# Antibody mutations against the head-tail connector protein

Head-tail connector protein, the target: MAETELLDDVKEFMKIDGDEENVTVKSLVMAAKPFIYSKTNYRFDYFKDLEGKPMENAQALLALKMLCLHWYENREPVGSGELIAMSLNSMIIHLQIEYGGFDYAAI

Starting antibody Fv, numbered sequentially along each chain: VH: QVQLVQSGAEVKKPGSSVKVSCKASGYTFTDHFMHWVRQAPGQGLEWIGVIDPELGSTAYNQKFKGRATITADKSTSTAYMELSSLRSEDTAVYYCARVYYSYGLSVWLLDVWGQGTLVTVSS VL: QIQLTQSPSSLSASVGDRVTITCSASSSINFFYWYQQKPGKAPKAWIYKASNLVSGVPSRFSGSGSGTDYTLTISSLQPEDFATYYCQQDDPPYVTFGGGTKVEIK

Backbone model:
Amino acid sequence: MAETELLDDVKEFMKIDGDEENVTVKSLVMAAKPFIYSKTNYRFDYFKDLEGKPMENAQALLALKMLCLHWYENREPVGSGELIAMSLNSMIIHLQIEYGGFDYAAI
Amino acid sequence: QVQLVQSGAEVKKPGSSVKVSCKASGYTFTDHFMHWVRQAPGQGLEWIGVIDPELGSTAYNQKFKGRATITADKSTSTAYMELSSLRSEDTAVYYCARVYYSYGLSVWLLDVWGQGTLVTVSS
Amino acid sequence: QIQLTQSPSSLSASVGDRVTITCSASSSINFFYWYQQKPGKAPKAWIYKASNLVSGVPSRFSGSGSGTDYTLTISSLQPEDFATYYCQQDDPPYVTFGGGTKVEIK
Repeated sequence: MAETELLDDVKEFMKIDGDEENVTVKSLVMAAKPFIYSKTNYRFDYFKDLEGKPMENAQALLALKMLCLHWYENREPVGSGELIAMSLNSMIIHLQIEYGGFDYAAI
Repeated sequence: QVQLVQSGAEVKKPGSSVKVSCKASGYTFTDHFMHWVRQAPGQGLEWIGVIDPELGSTAYNQKFKGRATITADKSTSTAYMELSSLRSEDTAVYYCARVYYSYGLSVWLLDVWGQGTLVTVSS
Repeated sequence: QIQLTQSPSSLSASVGDRVTITCSASSSINFFYWYQQKPGKAPKAWIYKASNLVSGVPSRFSGSGSGTDYTLTISSLQPEDFATYYCQQDDPPYVTFGGGTKVEIK
């Protein structure tokens, strides 16, 4: 998914219209990617299809959007003492199981 | 080499405006957010705002909304910060700073700073 | 909006002393950094992610903390270490700095 396409997808998920908050949404996306990586070992922008086009795990994409929405609405770190969405926790756990042992070779 | 070179010192009268430039080199200008930070003499660092040079969108410290305007020119790899309705308390060194984004390190770091631009507001 | 309170605002210490600087956030934060600034110079990135030294930072520096309370420690103060140290957090896209701690050598 191209960067502009991802930004529009996240904005649609967050129900944000127009371009006034693009720097905010882009900042949240850029923060969410390494957060998910640190929790799950899943690395965005690594996987590609046979044509070299970005290919992301569907649960990782949903987790990213849910995390962006959480931060946008609450301005709080995940796990600050309140329950976050059960589906977000479930996706973090599934990604940990699937990618926790994945070895990213440096080239 | 990554480098941010700012415009020279300025002396301004109260009520006027100043526009500070920050020319980037050694990296892809549109891949990194650019922040503006100021420091009054003997005082701490105060964040003004940020621009995404790719999209042109901005966010500001509430204190500066309505007075500060941050822009970017992709063709010259230059960011600008304009501050209007200047007062003596706006006397400060103004810095631009690039965000280093390292996905593998989970980092959002202001890693490269311009040399600073002294803006003096006096009658 | 998250506020950062640094303590102390200044200190004087002798070469060889152990120095500790604190930074307290008004609410829990995810992204925490330290910067060093010498007089007349732009700040330099010093510590990222609370405890990781930027390349080239001497090993006598260390950082720790999580949630709301963070510290920077210099295990054995050297003459080149007197500077002002700033903590920083991100509440994307917003940035907040602490008030700074000036370290002076006696």

Every structure and every verdict on binding below comes from computation, with no experimental measurement behind it.

## 1. Heavy-chain Trp108→Phe

What does heavy-chain Trp108→Phe, in CDR-H3, do to the starting antibody?

It is predicted to diminish binding. Phenylalanine keeps an aromatic ring but gives up the bulk and hydrogen-bond donor of the indole. Neither antibody can be placed reliably on the target, so contacts cannot explain the difference. The starting antibody remains the template, the best design so far, from which the next mutant is made and against which it is judged.

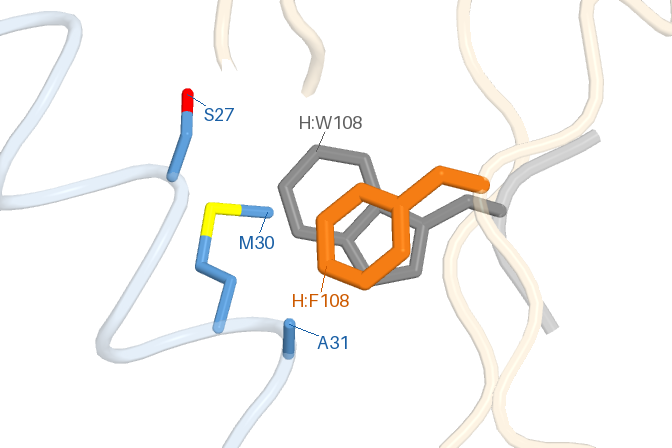
Heavy-chain Trp108→Phe, with the old side chain in gray, the new one in orange, and target Ser27, Met30 and Ala31 in blue. Throughout, dashed lines are the polar contacts of just the one model drawn; the text counts only contacts that most of the models share.

## 2. Heavy-chain Tyr101→His

How does heavy-chain Tyr101→His, in the same loop, compare with the template?

Predicted affinity decreases. Histidine offers a smaller, more polar ring than tyrosine, but without a trustworthy model of either complex, the cause stays open. Tyrosine is retained.

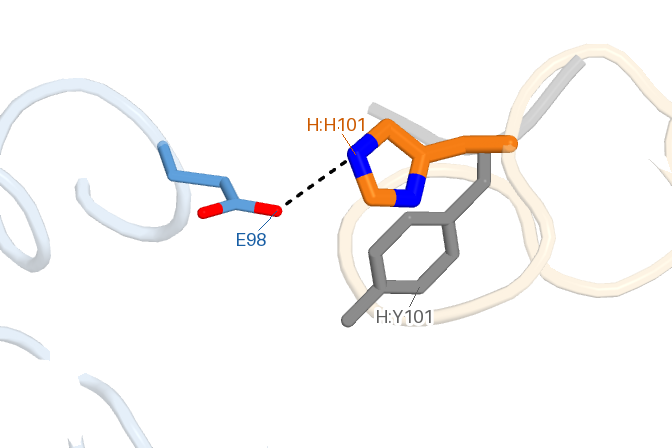
Heavy-chain Tyr101→His with target Glu98, the old binder superimposed on the new pose.

## 3. Heavy-chain Trp108→Met

What happens when heavy-chain Trp108→Met replaces the ring with a flexible chain?

The mutation is predicted to improve binding. Where the template has no dependable placement, this mutant settles onto the target, with Met108 against the helical target residues Met30 and Ala31. A pliable hydrophobic chain may fit this surface more easily than the rigid rings of tryptophan or phenylalanine. This mutant becomes the template.

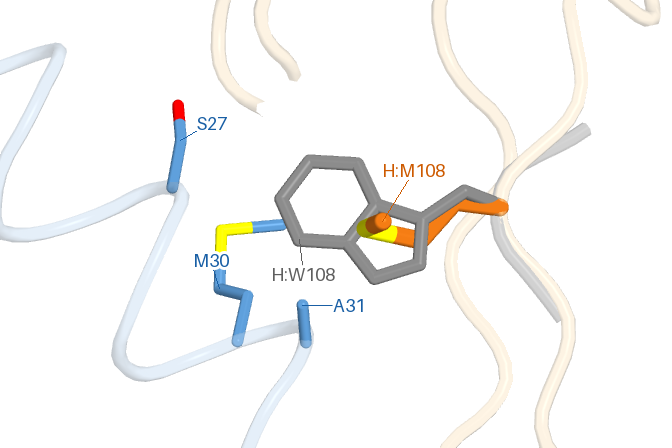
Heavy-chain Trp108→Met with target Ser27, Met30 and Ala31.

## 4. Light-chain Phe31→Asp

How does binding respond to light-chain Phe31→Asp in CDR-L1?

Predicted affinity decreases sharply. Phe31 rests against target Ala31 in the template, whereas the aspartate mutant has no reliable binding geometry. An alanine methyl group offers nothing to compensate a carboxylate for lost water, so a charge is probably costly here. The template is unchanged.

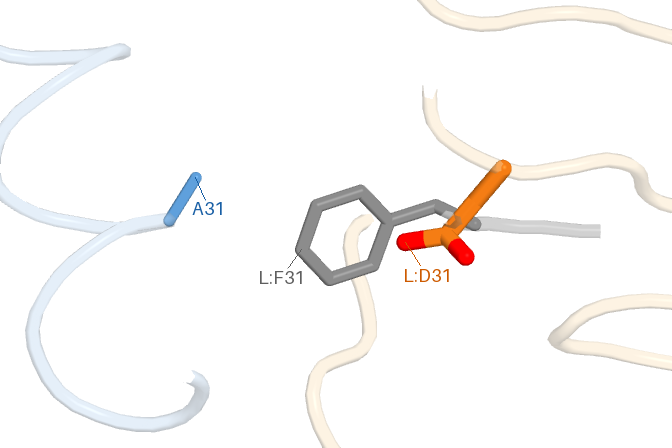
Light-chain Phe31→Asp with target Ala31.

## 5. Heavy-chain Tyr103→Phe

What is the effect of removing one hydroxyl from CDR-H3 with heavy-chain Tyr103→Phe?

This is computed to be unfavorable. Tyr103 lies against target Lys33, Pro34, Arg43 and Phe44, and hydrogen-bonds to the Phe44 backbone. The mutant cannot be positioned with confidence. Since a phenylalanine side chain cannot make that bond, the hydroxyl likely helps fix the ring between the target's helix and loop. Tyr103 stays.

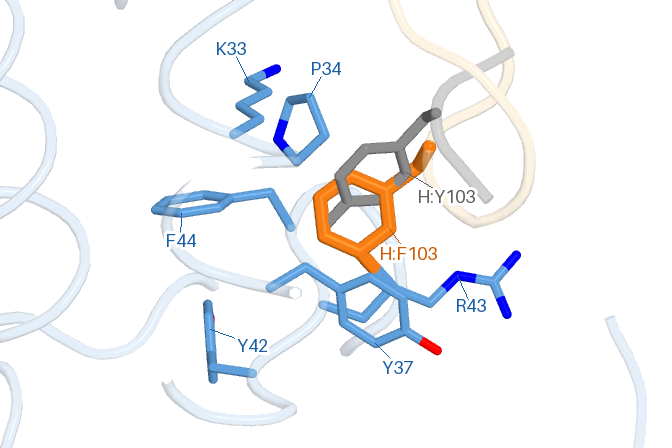
Heavy-chain Tyr103→Phe with target Lys33, Pro34, Tyr37, Tyr42, Arg43 and Phe44.

## 6. Light-chain Asp91→Glu

Does light-chain Asp91→Glu, in CDR-L3, alter binding?

Predicted affinity is essentially unchanged. Asp91 sits against target Arg75 and forms a salt bridge with it, while the longer glutamate only grazes that arginine. The contacts do not explain why losing the bridge costs so little. The template keeps aspartate.

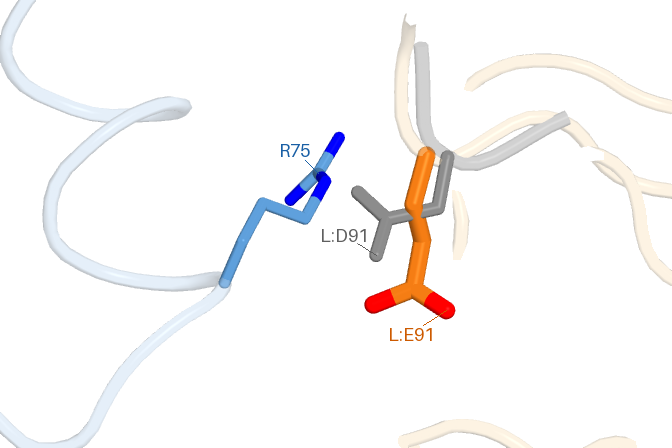
Light-chain Asp91→Glu with target Arg75.

## 7. Heavy-chain Val99→Leu

What follows from heavy-chain Val99→Leu at the base of CDR-H3?

Predicted affinity increases. Valine makes no lasting contact with the target, whereas leucine, one carbon larger, just reaches target Met30. Extra hydrophobic reach suits a methionine neighbor, though so light a touch may not be the whole explanation. Leu99 joins Met108 in the template.

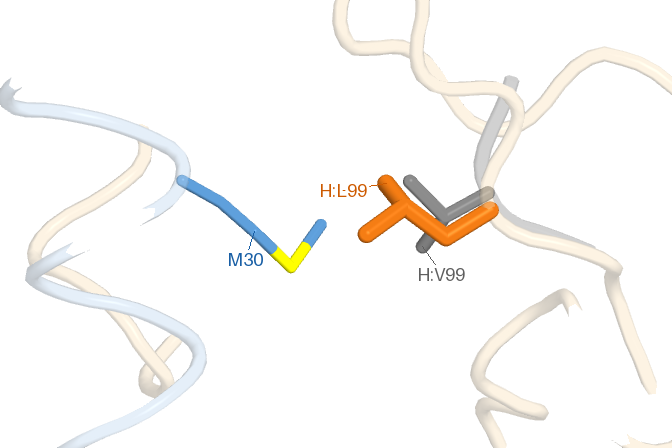
Heavy-chain Val99→Leu with target Met30.

## 8. Heavy-chain Asp52→Glu

How does the antibody fare with heavy-chain Asp52→Glu in CDR-H2?

The mutation is computed to be roughly neutral. Both acids touch target Val23 and form a salt bridge with target Lys26, and glutamate also lies along that lysine. Nearby, heavy-chain Val50 gains contact with Val23, while heavy-chain Glu54 loses its bridge to Lys26. These gains and losses may cancel, and Asp52 is kept.

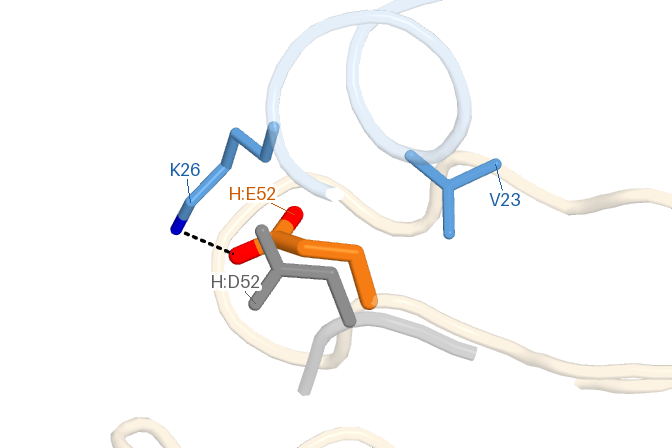
Heavy-chain Asp52→Glu with target Val23 and Lys26.

## 9. Light-chain Phe31→Leu

What does light-chain Phe31→Leu, an aromatic-to-aliphatic exchange, do?

Predicted binding stays about level. In the current template, Phe31 contacts target Ala31 and Trp71, while leucine holds no persistent contact. Set beside the aspartate mutant, this suggests that nonpolar character matters more here than the ring's particular contacts. Phenylalanine remains.

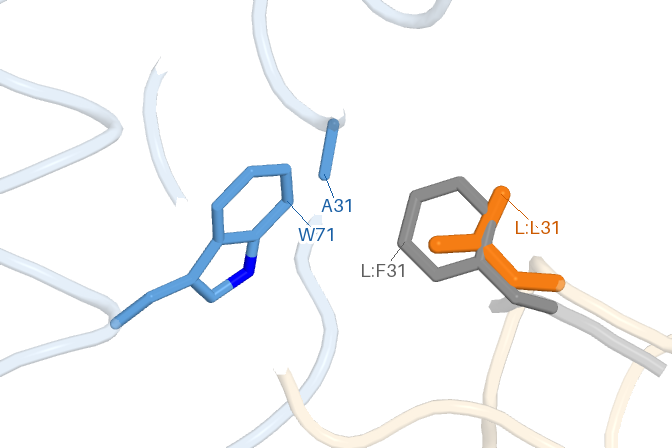
Light-chain Phe31→Leu with target Ala31 and Trp71.

## 10. Heavy-chain Tyr101→Glu

What happens when heavy-chain Tyr101→Glu brings an acid into CDR-H3?

It is predicted to impair binding. Tyr101 leans on target Met30 and hydrogen-bonds to its backbone. Glutamate keeps the contact but loses the bond, as expected of a carboxylate with no hydrogen to donate.

Heavy-chain Tyr103 also loses its contacts with target Arg43 and Phe44, including the backbone bond, and heavy-chain Glu54 comes close to the like-charged target Glu3. A new contact between light-chain Phe31 and target Phe35 apparently cannot compensate. The mutation is dropped.

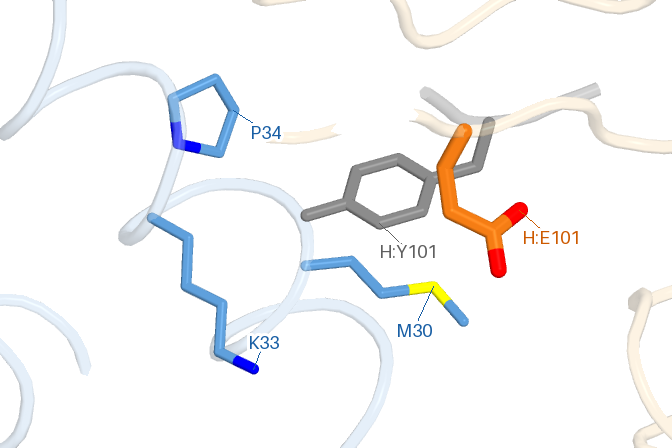
Heavy-chain Tyr101→Glu with target Met30, Lys33 and Pro34.

## 11. Light-chain Ser28→Glu

How does light-chain Ser28→Glu, in CDR-L1, affect binding?

There is little predicted change. Serine contacts target Pro77, while glutamate instead brushes target Ser80 and Gly81 and forms no salt bridge. The position seems peripheral enough to carry a charge without gaining from it. The template retains serine.

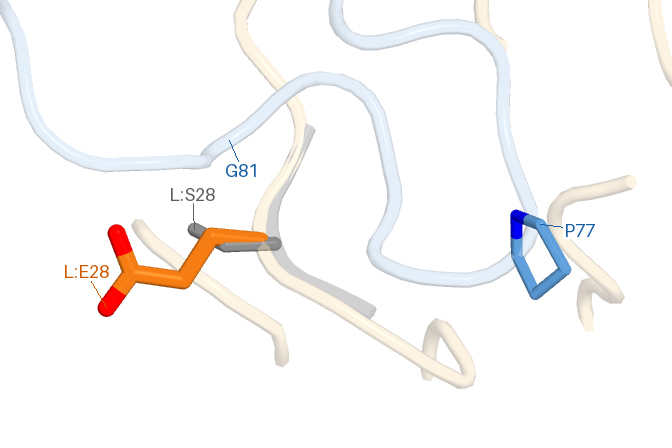
Light-chain Ser28→Glu with target Pro77 and Gly81.

## 12. Heavy-chain Tyr101→Asp

What is the result with the shorter acid, heavy-chain Tyr101→Asp?

Predicted affinity decreases. Aspartate keeps neither the packing nor the backbone hydrogen bond that tyrosine makes with target Met30, and the antibody shifts on the target. Heavy-chain Tyr103 loses target Lys33 and Pro34, along with its bond to the target Phe44 backbone. Meanwhile, heavy-chain Val50 picks up target Val23, and light-chain Phe31 picks up target Pro34 and Phe35.

Both acids disturb Tyr103, so Tyr101 may help position that residue. Histidine's earlier result suggests that tyrosine's size and reach matter, beyond its lack of charge. Tyr101 stays.

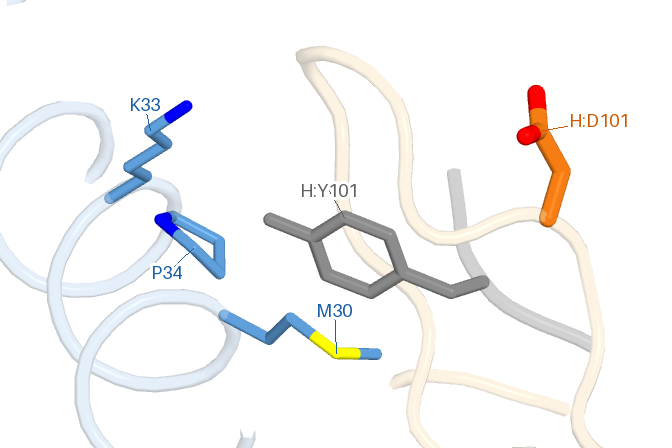
Heavy-chain Tyr101→Asp with target Met30, Lys33 and Pro34.

## 13. Heavy-chain Phe33→Gly

Where does heavy-chain Phe33→Gly, in CDR-H1, leave the antibody?

The mutation is computed to be strongly unfavorable. Phe33 spans target Val23, Lys26, Ser27 and Met30, along one face of a helix. With glycine, no convincing arrangement of the complex emerges. Removing the ring probably empties a central part of the interface and may also loosen the loop. The template is kept.

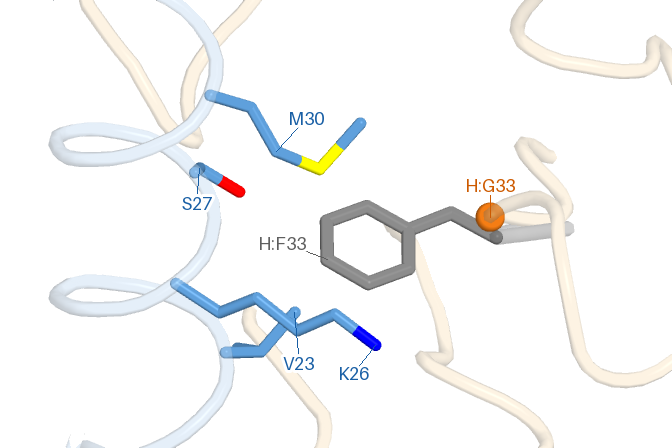
Heavy-chain Phe33→Gly with target Val23, Lys26, Ser27 and Met30.

## 14. Heavy-chain Thr58→Leu

What comes of making CDR-H2 more hydrophobic with heavy-chain Thr58→Leu?

This is predicted to diminish binding. Either residue only skims target Glu20 and Val23, so leucine adds no useful packing. Heavy-chain Asp52, however, loses its contact with Val23, which suggests an indirect cost through the seating of the loop. Threonine remains.

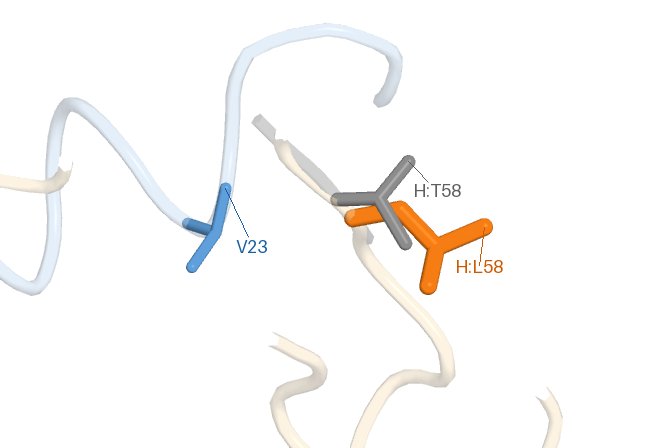
Heavy-chain Thr58→Leu with target Val23.

## 15. Heavy-chain Ser106→Pro

How does heavy-chain Ser106→Pro, in CDR-H3, compare with the template?

Proline is computed to be unfavorable. Serine lightly touches target Pro34 and Tyr37, and proline keeps only the first of these. Over in CDR-H2, heavy-chain Glu54 loses its salt bridge to target Lys26, and heavy-chain Ser57 loses its packing against target Asn22 and Val23. Proline's constrained backbone may alter how the whole binding surface sits. It is not carried forward.

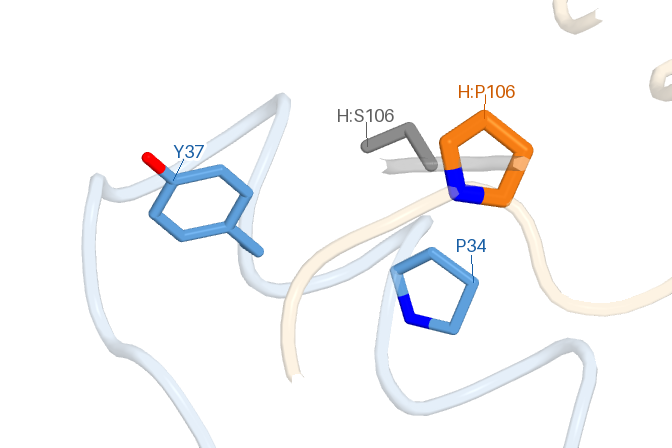
Heavy-chain Ser106→Pro with target Pro34 and Tyr37.

## 16. Heavy-chain Ser106→Lys

What does heavy-chain Ser106→Lys do at the same position?

Predicted affinity holds roughly steady. Lysine's long chain turns serine's faint touch on target Tyr37 into fuller packing, but the bridge from heavy-chain Glu54 to target Lys26 disappears. The two effects may offset each other. Because the proline mutant loses that same bridge, its loss alone is unlikely to decide either outcome. Serine stays.

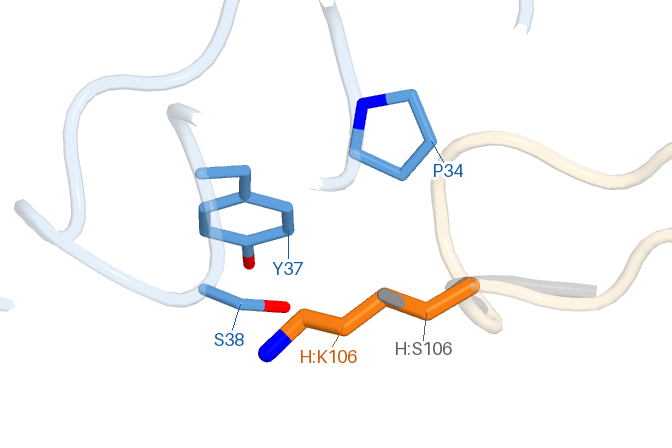
Heavy-chain Ser106→Lys with target Pro34, Tyr37 and Ser38.

## 17. Heavy-chain Leu55→Asp

How does binding respond to heavy-chain Leu55→Asp in CDR-H2?

The mutation is predicted to boost binding greatly. Leucine simply rests against target Asn22, whereas aspartate hydrogen-bonds to it and forms a salt bridge with target Lys26. Heavy-chain Glu54 gives up its own bridge to that lysine, and heavy-chain Val50 gains contact with target Val23. A short carboxylate likely suits this spot because it can satisfy an amide donor and a positive charge together. This mutant becomes the template.

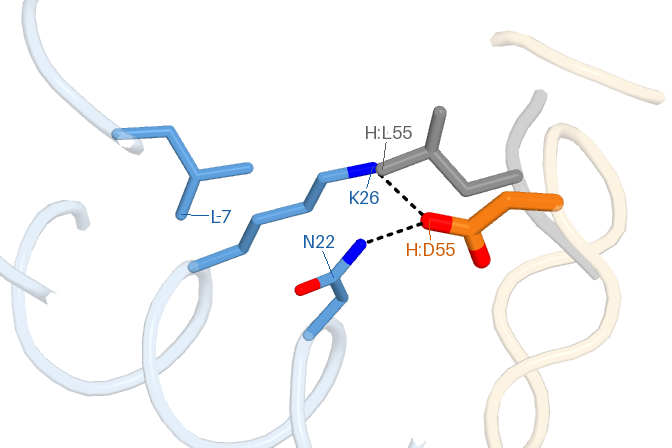
Heavy-chain Leu55→Asp with target Leu7, Asn22 and Lys26.

## What the target favors

The best design overall carries heavy-chain Leu55→Asp + Val99→Leu + Trp108→Met. Its predicted binding is far better than that of the starting antibody, and its interface is modelled with moderate confidence.

Its sequence: VH: QVQLVQSGAEVKKPGSSVKVSCKASGYTFTDHFMHWVRQAPGQGLEWIGVIDPEDGSTAYNQKFKGRATITADKSTSTAYMELSSLRSEDTAVYYCARLYYSYGLSVMLLDVWGQGTLVTVSS VL: QIQLTQSPSSLSASVGDRVTITCSASSSINFFYWYQQKPGKAPKAWIYKASNLVSGVPSRFSGSGSGTDYTLTISSLQPEDFATYYCQQDDPPYVTFGGGTKVEIK

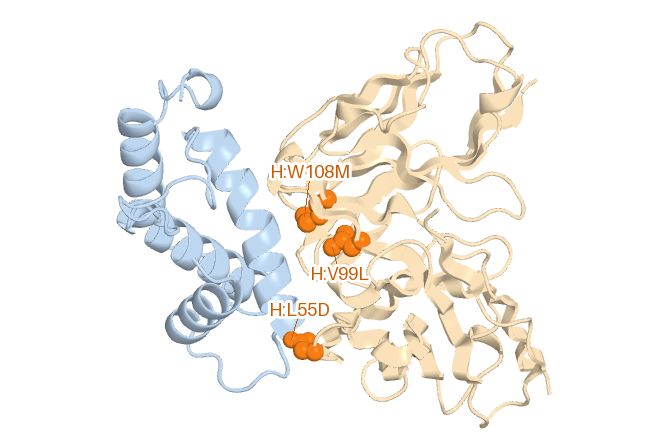
The whole final complex, with the target in pale blue, the binder in pale orange, and side chains that differ from the start as orange spheres.

The predictions favor nonpolar and aromatic side chains along the target's helical surface from Val23 to Pro34. On the heavy chain, that means a ring at Phe33, leucine over valine at 99, and flexible methionine over an aromatic at 108. Heavy-chain Tyr101 and Tyr103 combine packing with hydrogen bonds to the backbones of target Met30 and Phe44, respectively. Light-chain position 31 accepts either phenylalanine or leucine.

Acids are favored where they have a partner. Heavy-chain Asp55 engages target Asn22 and Lys26, and either acid at heavy-chain 52 pairs with the same lysine. Light-chain Asp91, Pro92 and Tyr94 gather around target Arg75, although the salt bridge there appears dispensable.

The predictions argue most strongly against glycine at heavy-chain 33 and aspartate at light-chain 31. On the heavy chain, they also disfavor histidine or an acid at 101, loss of the hydroxyl at 103, leucine at 58 and proline at 106.